The binder covers a patch of its target made of one helix face, a neighbouring strand and loop, and the start of another helix, where nonpolar side chains lie among acidic ones. The target is a CheY chemotaxis protein or CheY-like receiver domain from Erythrobacteraceae.

Target sequence: MTGRFKILIVEDEAFICMDLVDLFEDAGFETLEAFHAEEAFKIMADSRDGIDLLLTDINLGQGPDGWDVARKSRELLGELPIIFVSEDSQCDWEKQYISKSVMFAKPVQGKDLLEAVNAAIK

The starting design is a 76-residue minibinder: SRELDREIDRRIAEIRRMLAEEEPDLEELARMLEELYDLIRHSENKKAYRKIFQPMVDRYEELAEEEERRSGGGSQ

In silico complex, binder last:
Amino acid sequence: MTGRFKILIVEDEAFICMDLVDLFEDAGFETLEAFHAEEAFKIMADSRDGIDLLLTDINLGQGPDGWDVARKSRELLGELPIIFVSEDSQCDWEKQYISKSVMFAKPVQGKDLLEAVNAAIK
Amino acid sequence: SRELDREIDRRIAEIRRMLAEEEPDLEELARMLEELYDLIRHSENKKAYRKIFQPMVDRYEELAEEEERRSGGGSQ
Repeated sequence: MTGRFKILIVEDEAFICMDLVDLFEDAGFETLEAFHAEEAFKIMADSRDGIDLLLTDINLGQGPDGWDVARKSRELLGELPIIFVSEDSQCDWEKQYISKSVMFAKPVQGKDLLEAVNAAIK
Repeated sequence: SRELDREIDRRIAEIRRMLAEEEPDLEELARMLEELYDLIRHSENKKAYRKIFQPMVDRYEELAEEEERRSGGGSQ
């Protein structure tokens, strides 16, 4: 069985989320999507075959944020690669360091996200 | 479910009617498209629905860009 690399996408803006799903599925990845942190928590708890990479926006509206999603993923899924997308989190990055993670400032190009994902699966 | 897909179909028809108007309410259209995507992503037929959905989003983005040019005076 040739398992496909599976990306959990956590993004609260529907059009951005759809664009990310299209980007990664066109590149041959499998995707799961969540609009907010609680939905992501449920998906992580229910995914028995694992999730290979987490892509999350830091600001997810009300409730837990992308840092919370990343910490929960360490608890539930272990040391998977994490890509953060942020509007202005430089100070937060220094306070909340998470291993095996990278951060992109918005706006970010799809090709840069693909490159980061491809680098992570090496 | 069949019930979810029937609701998706109803919303697709409503959005298509709104897109056919001469000057649709872009703010309402954006909300309707976002709500529609939330339904679609839970459908067992989501790949087929995304093919229908993408042209509607493309048209909305064209209209929003045209509105921005009228409001912004053609800045470059």

Nothing here is measured in a lab: every structure and every outcome is a computed prediction. Each candidate makes substitutions in the baseline, the best binder so far.

## Candidate 1

In the binder's second helix, Tyr37 touches target Ala14, Met18, Glu33 and Phe35 and hydrogen-bonds to Glu33, while Asp38 rests on Phe35. Does Tyr37→Phe + Asp38→Asn bind more tightly or more loosely?

Neither: predicted binding is about the same, and the baseline stays. Phe37 gives up the hydrogen bond but packs on target Cys17, Met18, Val21 and Phe35, and Asn38 still meets Phe35. The ring may matter more than its hydroxyl.

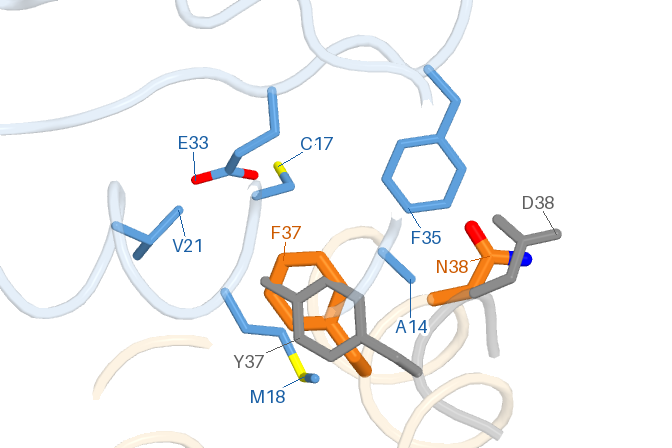
Tyr37→Phe + Asp38→Asn, with old side chains gray, new ones orange, and target residues including Met18, Glu33 and Phe35 blue. In every panel, a dashed line is a polar contact in that particular model; the description keeps to bonds found in a majority of the models.

## Candidate 2

Is Asp38→Ser, which shortens the side chain lying against target Phe35, a downgrade?

Yes, a predicted downgrade, and it is dropped. No reliable bound arrangement emerges. Serine may be too short to cover Phe35, whereas asparagine matches aspartate in size.

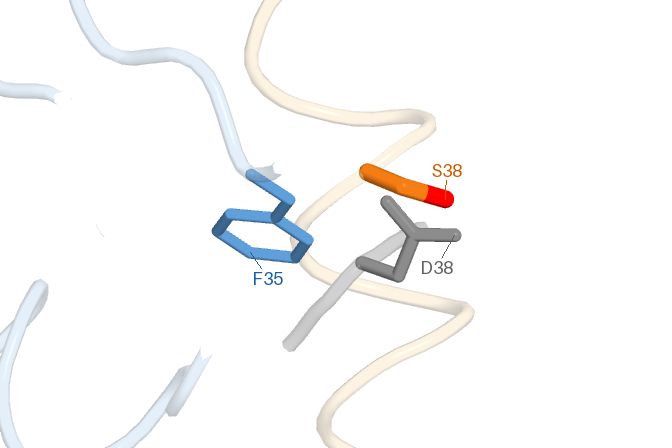
Asp38→Ser beside target Phe35.

## Candidate 3

Gln54, in the binder's third helix, only grazes target Met18 and Asp22. Does Gln54→Arg make the association less stable?

No, the modelled association becomes more stable, and this is the new baseline. Arg54 forms salt bridges with target Asp19 and Asp22, probably because its long, positively charged side chain can span both.

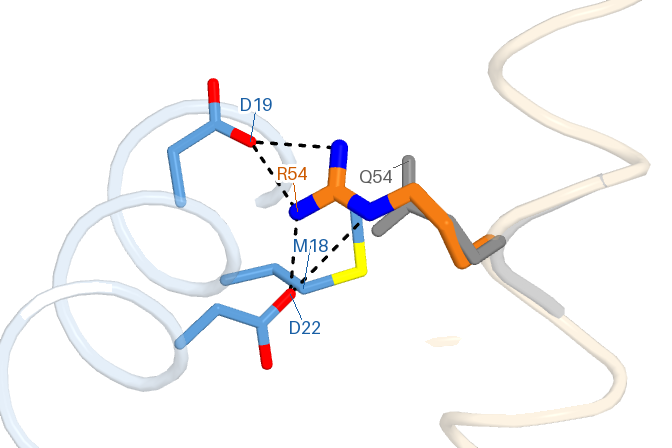
Gln54→Arg with target Met18, Asp19 and Asp22.

## Candidate 4

In the second helix, binder Glu34 touches target Ala14 and Phe15, while Arg41 lies against target Glu33 and Phe35 and forms a salt bridge with Glu39. Does Glu34→Trp + Arg41→Trp tighten or loosen binding?

It is predicted to loosen binding greatly and is discarded. The binder cannot be placed with confidence. Added bulk or the lost salt bridge could be responsible, but the two substitutions cannot be separated here.

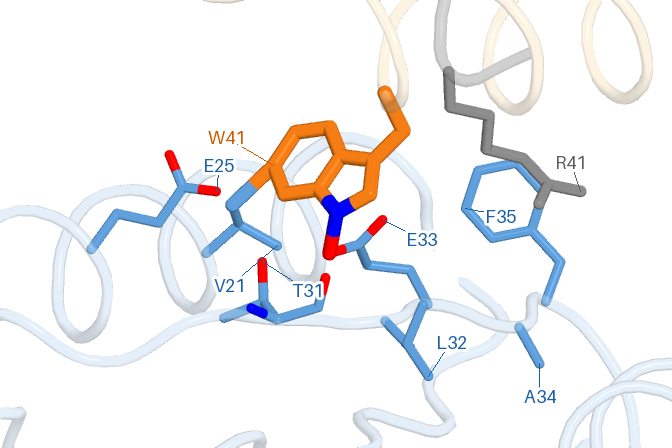
Arg41→Trp with target residues including Glu33, Ala34 and Phe35.

## Candidate 5

Binder Val57, in the third helix, packs against target Phe15. Should Val57→Phe count as a downgrade?

No, it is essentially a lateral move in the prediction, so valine stays. Phe57 reaches target Met18 as well as Phe15, but binder Tyr37 loses contact with Ala14 and Tyr60 with Phe15. Gains and losses may cancel.

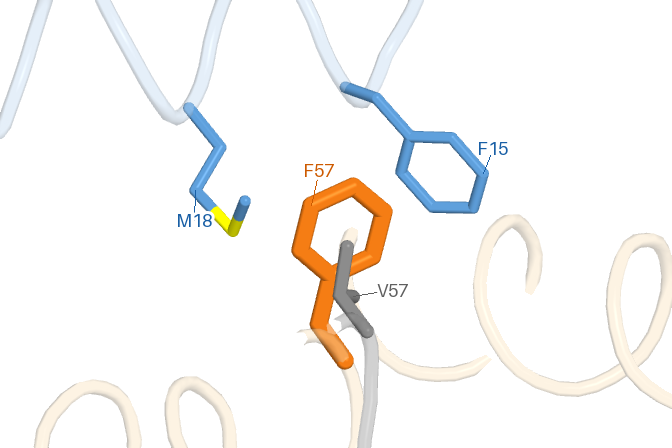
Val57→Phe with target Phe15 and Met18.

## Candidate 6

Does Tyr37→His, at the binder residue touching target Ala14, Met18, Glu33 and Phe35, destabilize the association?

Yes, the computed association is far less stable, and tyrosine stays. The position of the binder becomes uncertain. Histidine is smaller and more polar than tyrosine or phenylalanine, and probably fills this largely nonpolar site poorly.

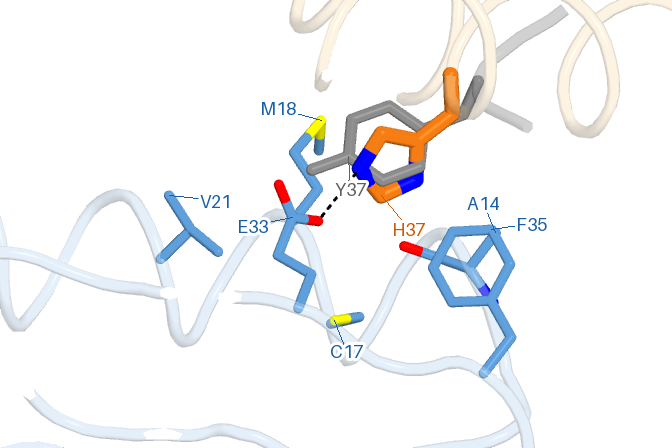
Tyr37→His with target residues including Met18, Glu33 and Phe35.

## Candidate 7

Binder Arg41 contacts target Glu33 and Phe35 and pairs with Glu39. Is binding tighter or looser with Arg41→Gln?

Much looser, by prediction, and the baseline stands. No dependable complex is obtained. Since glutamine adds no bulk, the loss of arginine's charge and reach is the likely cause, which could also account for the tryptophan pair's result.

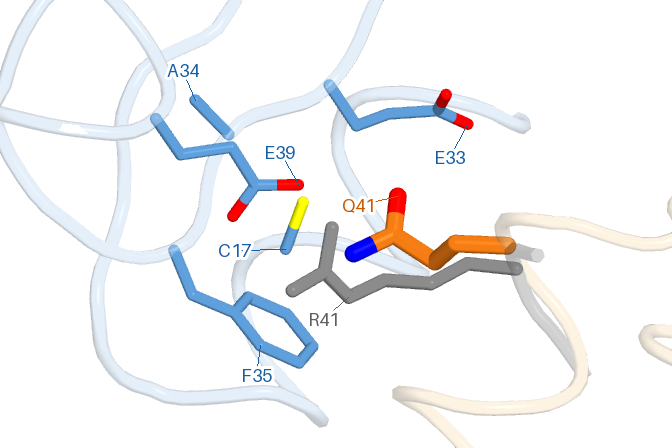
Arg41→Gln with target residues including Glu33, Phe35 and Glu39.

## Candidate 8

Binder Tyr37 lies among target Ala14, Met18, Glu33 and Phe35, with Asp38 also on Phe35. Is Tyr37→Arg + Asp38→Asn a step down?

Yes, a large predicted step down, with no trustworthy binding geometry, so neither is kept. Asn38 is tolerated alongside Phe37, which points to Arg37. Even near target Glu33, a flexible charged chain seems a poor replacement for the ring.

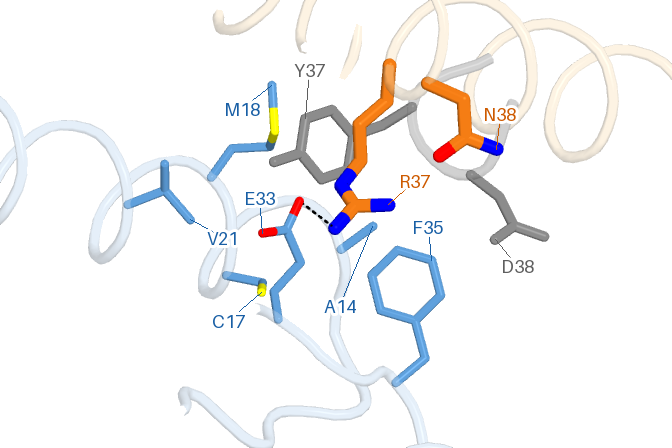
Tyr37→Arg + Asp38→Asn with target residues including Met18, Glu33 and Phe35.

## Candidate 9

In the third helix, binder Arg50 forms salt bridges with target Asp22 and Glu25. Does Arg50→Tyr make the complex less stable?

Yes, far less stable in the model, so arginine remains. The binder has no well-defined placement. Neutral tyrosine cannot form either salt bridge, which probably explains the loss.

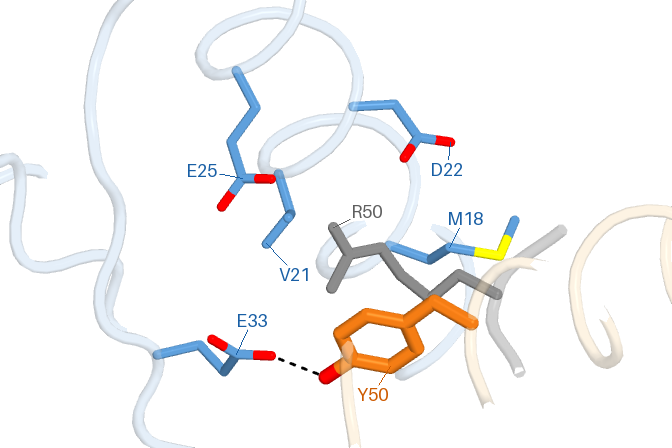
Arg50→Tyr with target residues including Asp22 and Glu25.

## Candidate 10

Binder Phe53, also in the third helix, packs on target Met18. Does Phe53→Ala bind more tightly or more loosely?

More tightly, the prediction says, and it becomes the baseline. Ala53 hardly reaches Met18, so its own contacts do not explain the gain. Removing the ring may let neighbouring side chains settle closer to the target.

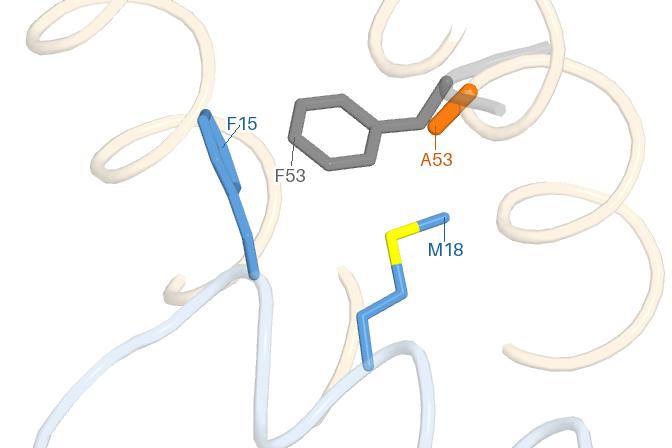
Phe53→Ala with target Phe15 and Met18.

## Candidate 11

Binder Leu33, in the second helix, sits against target Phe15. Is Leu33→Val a downgrade?

Yes, a large predicted downgrade, and leucine stays. Val33 still touches Phe15, while binder Lys46 gains a salt bridge to target Glu33 and Tyr37 stops packing on that residue. These shifts hardly explain so large a loss. Valine's shorter reach and weaker preference for helices may contribute.

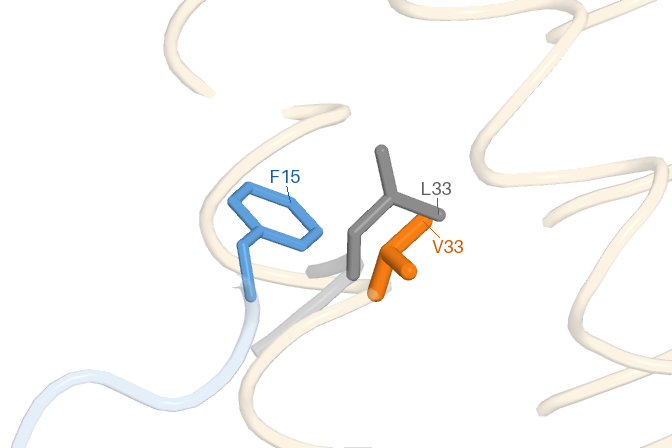
Leu33→Val beside target Phe15.

## Candidate 12

Binder Ala30, in the second helix, just brushes target Phe15, and Glu61, in the third, lies near the like-charged target Asp19. Does Ala30→Lys + Glu61→Phe destabilize the association?

No, the association is predicted to become more stable, and both enter the baseline. Lys30 and Phe61 each pack on Phe15, and the acid near Asp19 is gone. Better burial of Phe15, less repulsion or both could underlie the gain.

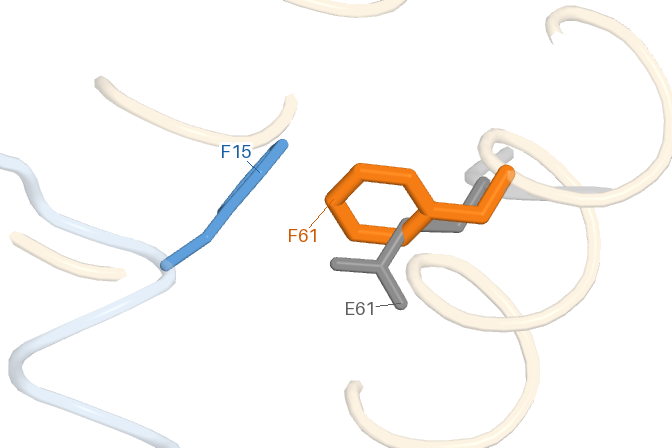
Glu61→Phe beside target Phe15.

## Candidate 13

Binder Val57 now touches both target Phe15 and Met18. Does Val57→Ile tighten or loosen binding?

Neither: expected binding is about equal, so valine stays. Ile57 meets the same two residues. Together with the phenylalanine result, this suggests a position that accepts several nonpolar sizes without rewarding bulk.

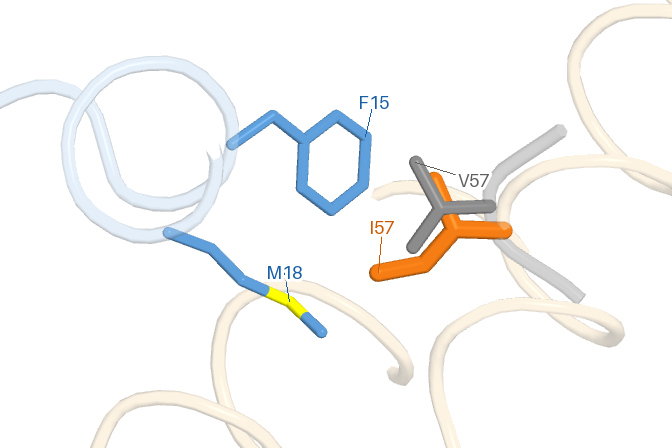
Val57→Ile with target Phe15 and Met18.

## Candidate 14

Binder Arg54 packs on target Met18 and forms salt bridges with Asp19 and Asp22. Should Arg54→Leu be considered a downgrade?

Yes, the computed drop is large, and it is set aside. Leu54 touches all three residues but offers the aspartates no charge. Binder Lys51 picks up salt bridges to target Asp22 and Asp26, apparently without compensating.

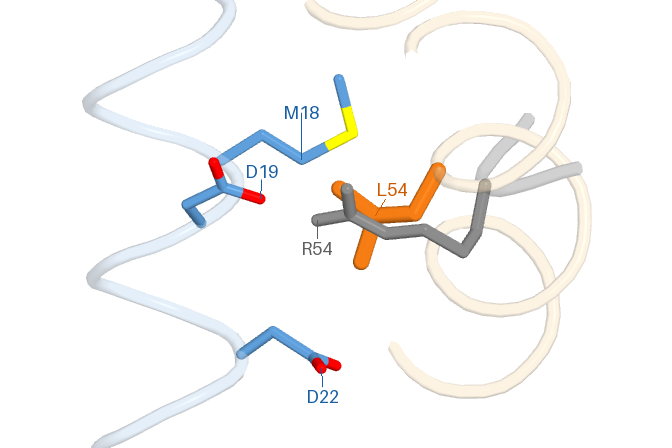
Arg54→Leu with target Met18, Asp19 and Asp22.

## Candidate 15

Does Arg54→Lys, another positive residue facing target Met18, Asp19 and Asp22, make the association less stable?

Yes, much less stable as modelled, so arginine stays. Lys54 pairs only with Asp19. Elsewhere, binder Tyr37 trades target Glu33 and Phe35 for Phe15, and Arg41 gains contact with Met18. Charge alone seems insufficient: arginine's broad guanidinium group may hold the binder in place by engaging both aspartates.

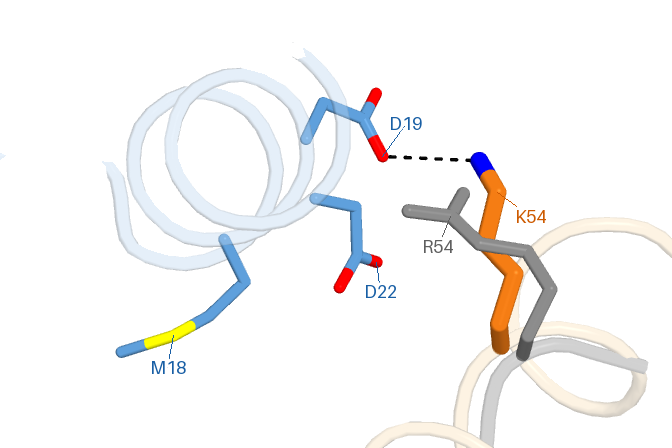
Arg54→Lys with target Met18, Asp19 and Asp22.

## Candidate 16

Binder Phe61 rests on target Phe15. Does Phe61→Leu bind more tightly or more loosely?

Neither: it is predicted to bind about as well, and phenylalanine stays. Leu61 makes no consistent target contact, so the ring appears dispensable. The earlier paired gain may owe more to Lys30 or to removing Glu61.

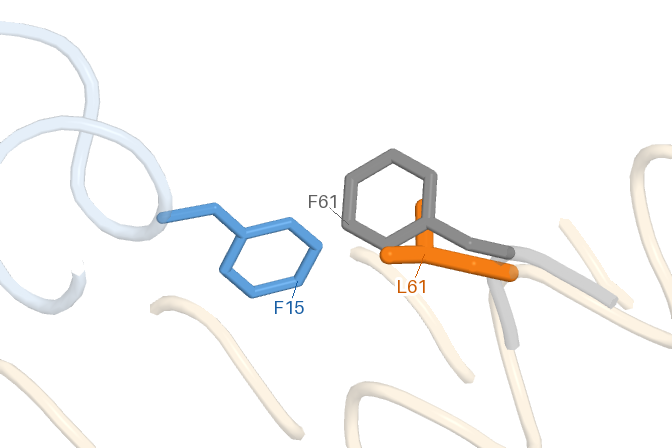
Phe61→Leu beside target Phe15.

## Candidate 17

Binder Glu34 touches target Ala14 and Phe15, while Tyr37 contacts Ala14, Cys17, Met18, Glu33 and Phe35, with a hydrogen bond to Glu33. Is Glu34→Tyr + Tyr37→Ala a downgrade?

Yes, a large one in the prediction, and neither is kept. Tyr34 packs only on Ala14, which Ala37 scarcely reaches, and binder Arg54 loses contact with Met18. Emptying the ring's site is a plausible cause, though Tyr34 may share the blame.

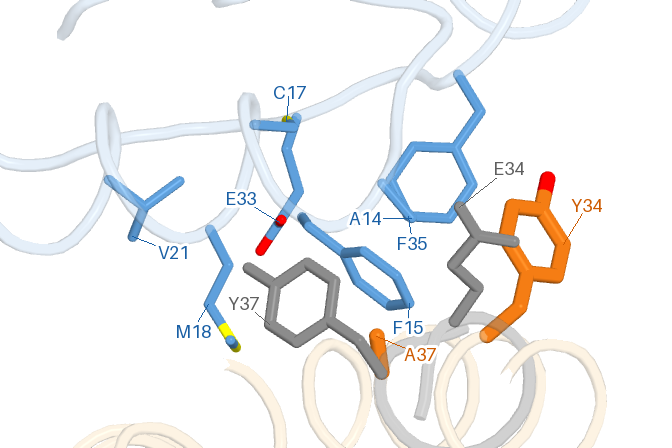
Glu34→Tyr + Tyr37→Ala with target residues including Ala14, Phe15, Met18 and Phe35.

## What this target wants

The best design is candidate 12, which carries Ala30→Lys + Phe53→Ala + Gln54→Arg + Glu61→Phe. It is predicted to bind far better than the starting design, with a confidently modelled interface.

Final sequence: SRELDREIDRRIAEIRRMLAEEEPDLEELKRMLEELYDLIRHSENKKAYRKIARPMVDRYFELAEEEERRSGGGSQ

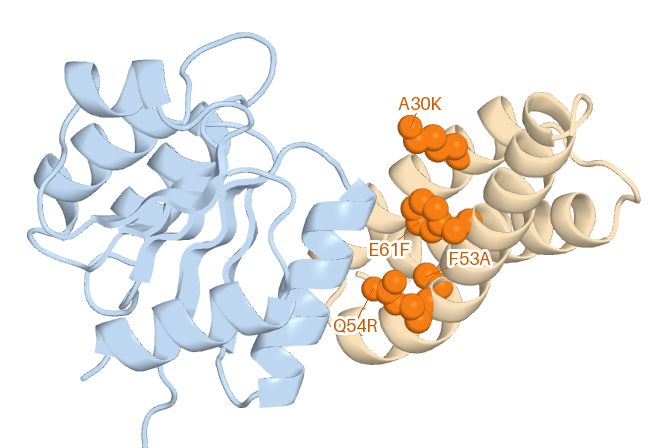
The final complex, with the target pale blue, the binder pale orange and side chains that differ from the start as orange spheres.

The predictions favor a nonpolar centre bordered by three binder arginines: Arg41 for target Glu39, Arg50 for Asp22 and Glu25, and Arg54 for Asp19 and Asp22. In the centre, they favor tyrosine or perhaps phenylalanine at binder position 37, against target Cys17, Met18 and Phe35. Target Phe15 is surrounded by binder Lys30, Leu33, Glu34, Val57, Tyr60 and Phe61. Position 33 prefers leucine to valine, while 57 and 61 accept other nonpolar residues. Position 53 does better with alanine than phenylalanine, and 38 suits a side chain of aspartate's size.

The predictions argue against replacing any of the three arginines, even with lysine at 54, and against histidine, arginine or probably alanine at 37, serine at 38, and possibly an acid at 61.